The target is a T9SS type A sorting domain-containing protein from Pontibacter.

Target sequence, possibly a single domain: MECYLAESVTGLPDAITLRAFPSPFDNYLQVQVTSNEEQGSVIVLYNAQGRIIRSQANTLKRGINTISLTELDLASGIYFLKVTTADQQQVLKLVSE

Starting nanobody, numbered sequentially like the target: QVQLQESGGGLVQPGGSLRLSCAASGSVFRITMMGWYRQVPGKERELVATITRAGFEVFADSARGRFTISRGNAKNTVYLQMNNLKPEDTAVYYCWSFYKGPKYKLTWGQGTQVTVSS

Every structure and outcome here comes from computation rather than measurement.

## R53S

Is the R53S variant predicted to be a poorer binder than the starting design? No, a better one. In CDR2, R53 lies against the target's A86 and forms a salt bridge with its D87, whereas serine only grazes A86. The bridge appears dispensable, though the contacts do not explain the gain. This variant becomes the incumbent, the design to beat.

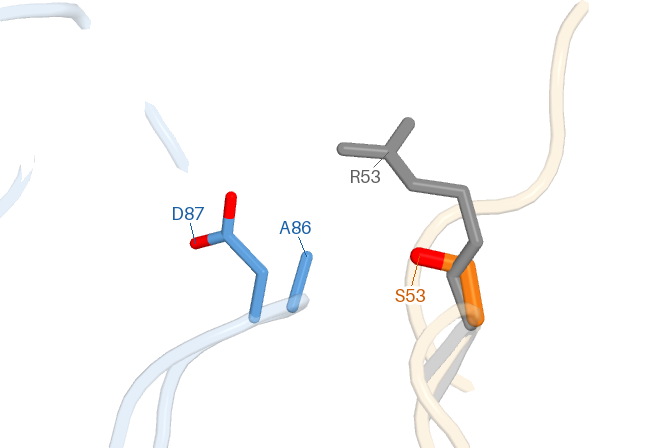
R53S beside the target's A86 and D87, with the old side chain gray, the new one orange and target residues blue. Each close-up shows one of several predicted models, with close polar atoms joined by dashes; the text counts only contacts that most of the models share.

## T32W and F56T

Would T32W with F56T disrupt predicted binding? Yes, severely. T32 in CDR1 only brushes the target's A86, while F56 in CDR2 rests on its D87, Q88 and Q89. The variant cannot be placed reliably on the target. Either the added bulk or the lost ring could be responsible.

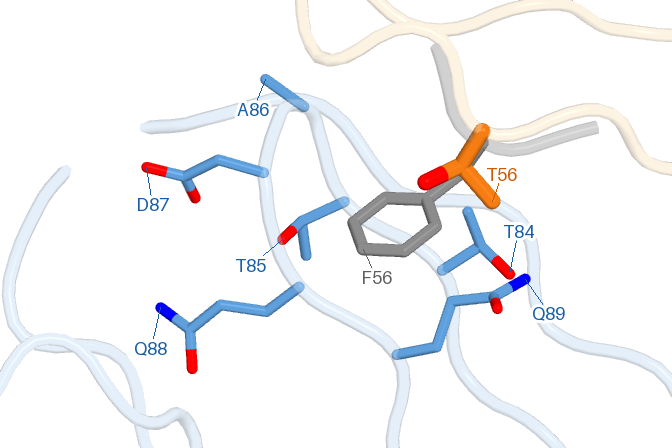
F56T, overlaid on the earlier pose, with target residues T84 to Q89.

## P102Y

Which way does computed affinity move with P102Y? It stays about where it is. Neither proline nor tyrosine keeps in contact with the target from this CDR3 position, so the aromatic ring probably has nothing to offer. The incumbent keeps its proline.

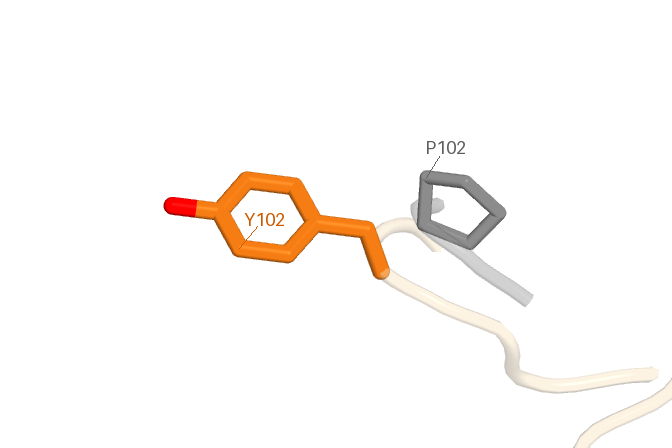
P102Y, with no target residue near enough to draw.

## Y104D

Does Y104D make the modelled binder stickier? No, less sticky. In CDR3, Y104 leans on the target's E38 and Q39. Aspartate loses Q39 and puts a negative charge beside E38, a likely repulsion. The binder's K100 gains a salt bridge to the target's E37, apparently too little to compensate.

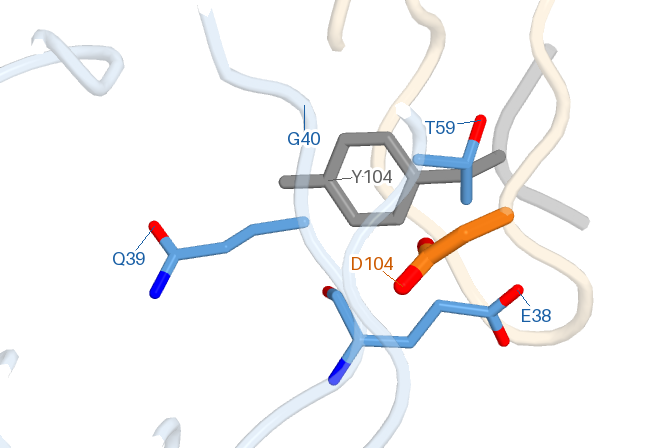
Y104D with the target's E38, Q39, G40 and T59.

## V58I

Is V58I expected to enhance or reduce affinity? To enhance it. Valine at this CDR2 position touches the target's T84, and isoleucine, one carbon larger, reaches V42 as well. It plausibly fills a gap over these strand residues while staying nonpolar and branched. The swap joins R53S in the incumbent.

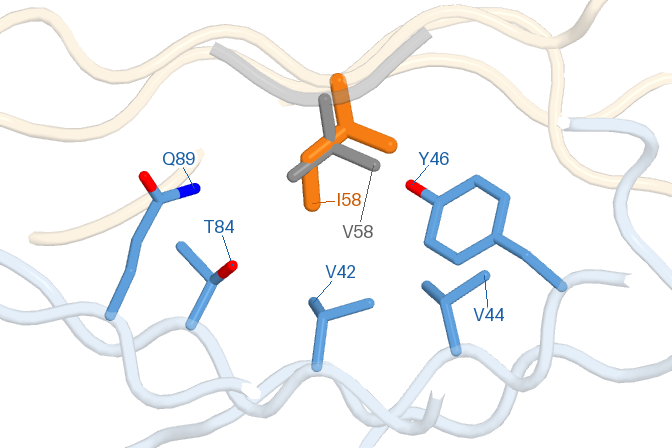
V58I with the target's V42, V44, Y46, T84 and Q89.

## T52K and F56L

True or false: T52K with F56L would favor binding in the model. False; the pair strongly disfavors it. The binder's T52, in CDR2, hydrogen-bonds to the backbone of the target's A86. Lysine bonds to the backbone of T85 instead, leucine keeps none of F56's contacts, and the binder shifts. This variant alone cannot apportion the blame.

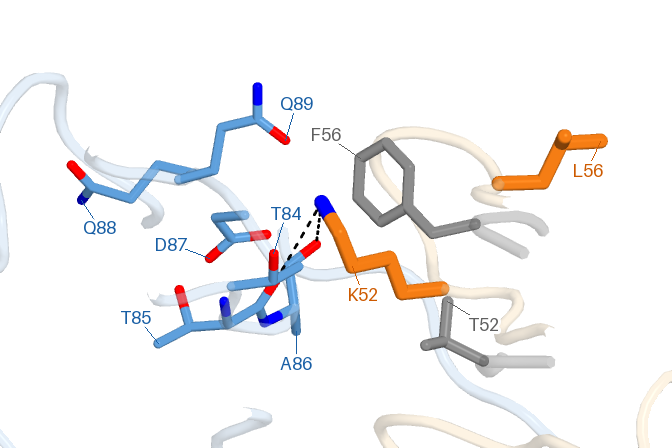
T52K and F56L with target residues T84 to Q89.

## T52K

Is the variant with T52K alone a poorer predicted binder than the incumbent? Yes, far poorer. Lysine again bonds to the target's T85 and the pose moves, breaking the backbone hydrogen bond between the binder's A54 and the target's A86. A long side chain seems to push CDR2 out of register, and even a new salt bridge from the binder's E57 to the target's K82 does not make up for it.

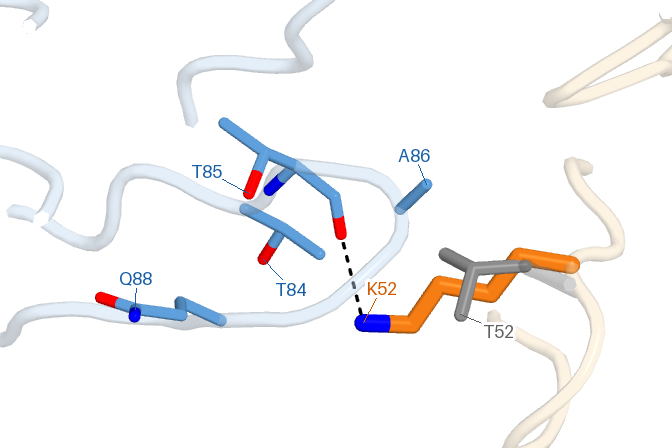
T52K with the target's T84, T85, A86 and Q88.

## A54G and F98M

Would A54G with F98M disrupt modelled binding? No, the pair enhances it. In CDR2, glycine keeps the backbone bond to the target's A86 but gives up alanine's contact with D87. In CDR3, methionine retains the target's G40, N58 and T59 while releasing S41 and A57. The binder's W96 now reaches A57, and its Y104 reaches T59. Flexibility may help the loops settle, but neither swap can be credited separately. Both enter the incumbent.

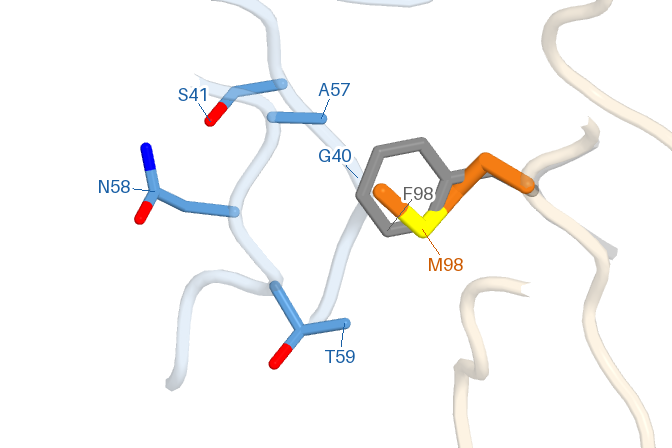
F98M with the target's G40, S41, A57, N58 and T59.

## F56R

In which direction does predicted affinity go with F56R? Downward. Arginine covers the same target residues as phenylalanine, T84, D87, Q88 and Q89, and adds a hydrogen bond to the D87 backbone. The contacts alone do not explain the drop; perhaps a rigid nonpolar ring suits this surface better than a flexible charged chain.

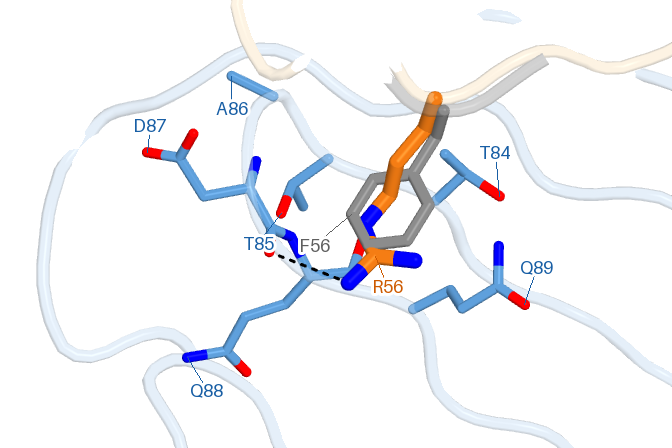
F56R with target residues T84 to Q89.

## S53I and I58F

Are S53I and I58F together predicted to make the binder stickier? No, much less sticky. Isoleucine at 53 skims the target's A86 just as serine does. Phenylalanine at 58 leaves the target's V42 and T84 for its V44, I52 and S55. The ring may be too large for the original spot, although the two swaps are not tested apart.

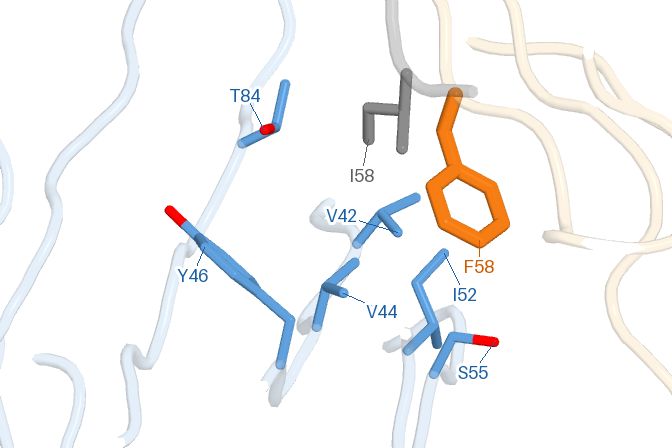
I58F with the target's V42, V44, Y46, I52, S55 and T84.

## F59I

Should F59I be expected to raise or lower affinity? Neither. The binder's F59, in CDR2, makes only glancing contact with the target's I52, and its replacement makes none that lasts. There seems to be little at stake here, and the incumbent stays.

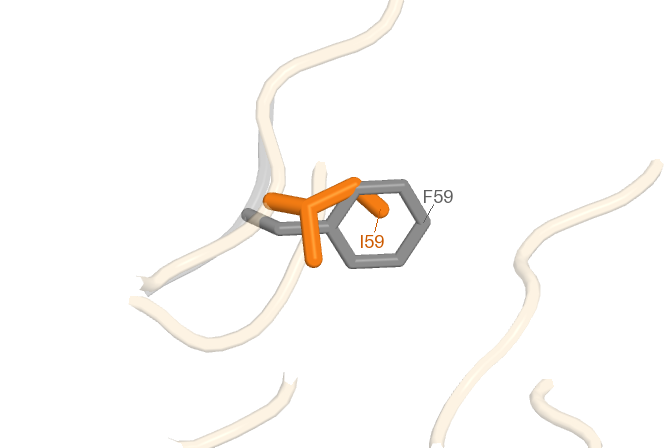
F59I, with no target residue within drawing range.

## G54I and F56H

True or false: G54I with F56H would favor predicted binding. False; the variant fares far worse. In the incumbent, G54 bonds to the target's A86 backbone and F56 spans its T84 and D87 to Q89. With both replaced, no dependable pose emerges. Crowding at 54, a more polar ring at 56, or both could be the cause.

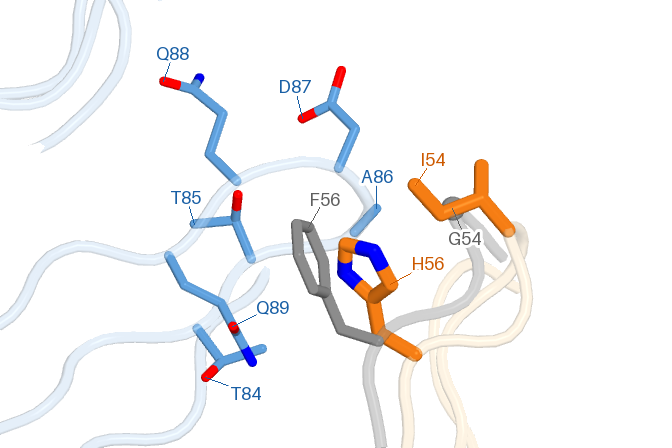
G54I and F56H with target residues T84 to Q89.

## G54T

Is the G54T variant computed to bind more poorly than the incumbent? Yes, more poorly. Threonine still hydrogen-bonds to the target's A86 backbone and also touches D87, but the backbone-to-backbone pairing is gone. Glycine and alanine both support that pairing, which suggests that a branched side chain disturbs the close approach.

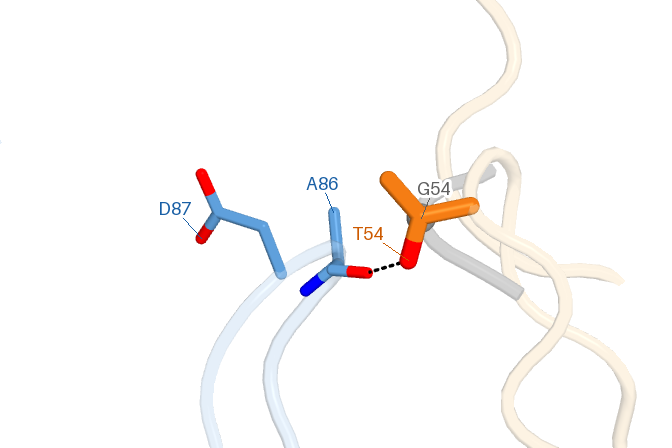
G54T with the target's A86 and D87.

## F56Y and Y104H

Would F56Y with Y104H upset binding in the model? Yes, badly. Tyrosine at 56 keeps phenylalanine's target partners, but histidine at 104 lets go of the target's E38, Q39 and T59. That loss is the more visible suspect, though a cost from the new hydroxyl at 56 cannot be excluded.

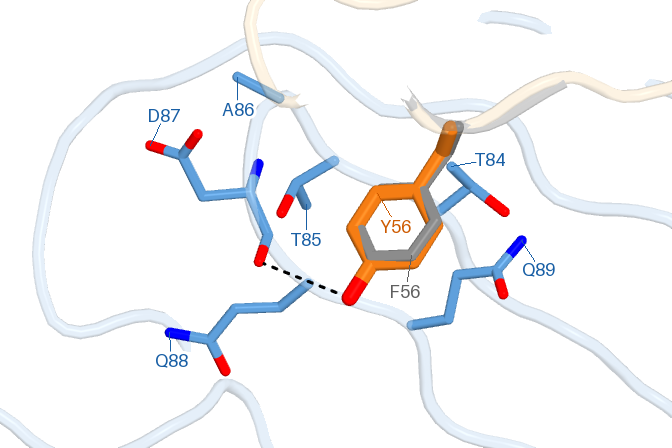
F56Y with target residues T84 to Q89.

## W96T

Where does modelled affinity go with W96T? It goes down. In CDR3, W96 lies across the target's V42 and A57, and threonine holds neither, probably for lack of reach. The binder's framework Y37 also loses its hydrogen bond to the target's S55, and M33 in CDR1 slips off the target's G40.

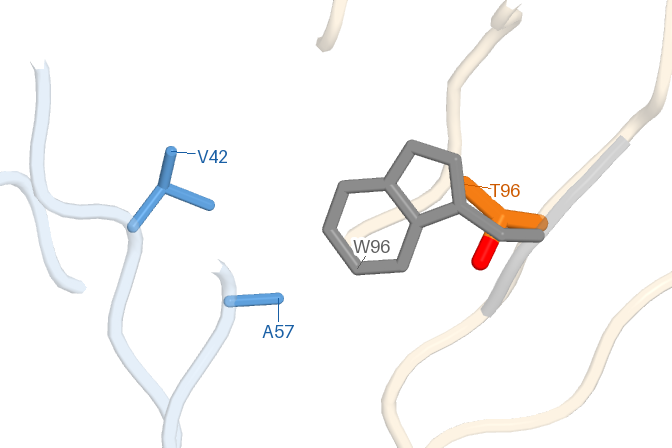
W96T with the target's V42 and A57.

## K100N

Does K100N leave the binder stickier in the prediction? No, less so. K100 in CDR3 just skirts the target's E38. Asparagine settles against Q39, while the binder's M98 loses the target's T59. Positive charge near the acidic E37 and E38 may be useful even without a lasting salt bridge.

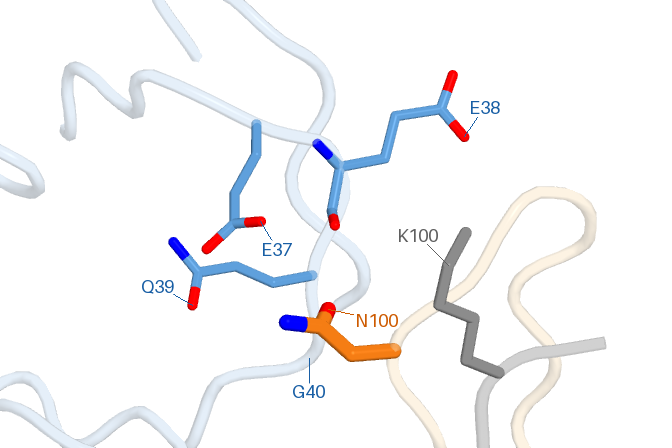
K100N, with the old binder overlaid on the new pose, beside target residues E37 to G40.

## W96I

Is W96I expected to be affinity-enhancing or affinity-reducing? Strongly reducing. Isoleucine loses the target's V42 and scarcely reaches A57, and the binder's Y37 and M33 lose the same contacts as with threonine. Being nonpolar is apparently not enough, and tryptophan's broad ring probably matters. The contacts leave unclear why the drop is steeper than with threonine.

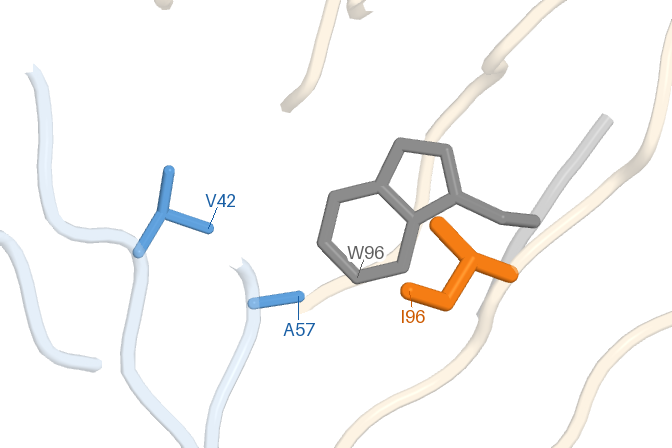
W96I with the target's V42 and A57.

## T52S and Y104I

True or false: T52S with Y104I would favor computed binding. False; the pair disfavors it. Serine preserves the bond to the target's A86, and isoleucine still meets its E38, Q39 and T59. Elsewhere, the binder's framework Y37 and L47 both lose the target's S55. The smaller side chains may alter how the binder sits, but their effects cannot be separated.

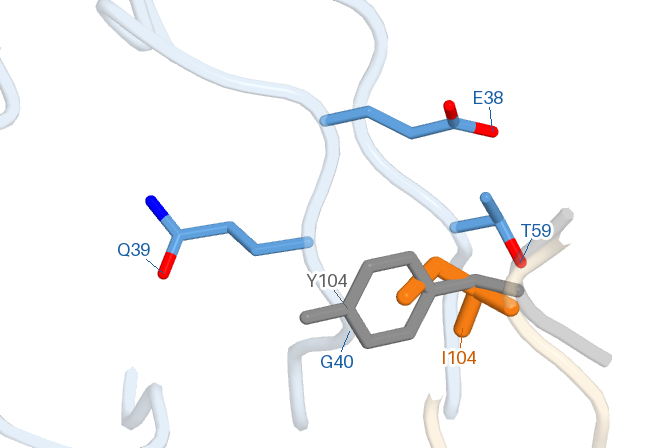
Y104I with the target's E38, Q39, G40 and T59.

## What the predictions favor

The best design overall carries R53S, A54G, V58I and F98M. It is predicted to bind far better than the starting nanobody, with moderate confidence in the modelled interface.

Final sequence: QVQLQESGGGLVQPGGSLRLSCAASGSVFRITMMGWYRQVPGKERELVATITSGGFEIFADSARGRFTISRGNAKNTVYLQMNNLKPEDTAVYYCWSMYKGPKYKLTWGQGTQVTVSS

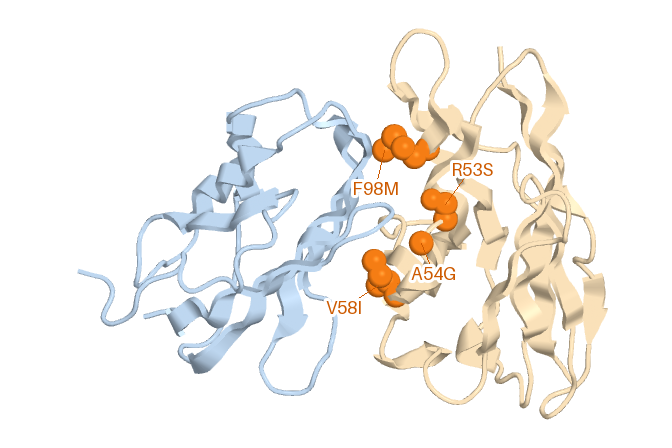
The final complex, with the target pale blue, the binder pale orange and the changed side chains as orange spheres.

At the target's loop around A86, the predictions favor a compact CDR2: threonine at binder position 52 and a tiny residue at 54, both bonding to the A86 backbone, with serine rather than arginine at 53. Beside them, phenylalanine at 56 covers the target's T84 and D87 to Q89, and every variant replacing it fares worse.

Across the target's strands, they favor well-fitted, largely nonpolar side chains on the binder: I58 over V42 and T84, W96 over V42 and A57, and M98 over G40, N58 and T59. The binder's M33, Y37, L47 and L106 add contacts but are never varied. Near the target's acidic E38, the preference is for the binder's Y104 and K100, while its positions 59 and 102 tolerate the swaps tried.

The models argue against lysine at 52, branching at 54, a smaller residue at 96 and negative charge at 104. On this target, an extra salt bridge or hydrogen bond does not by itself bring better predicted binding, and fit appears to matter more.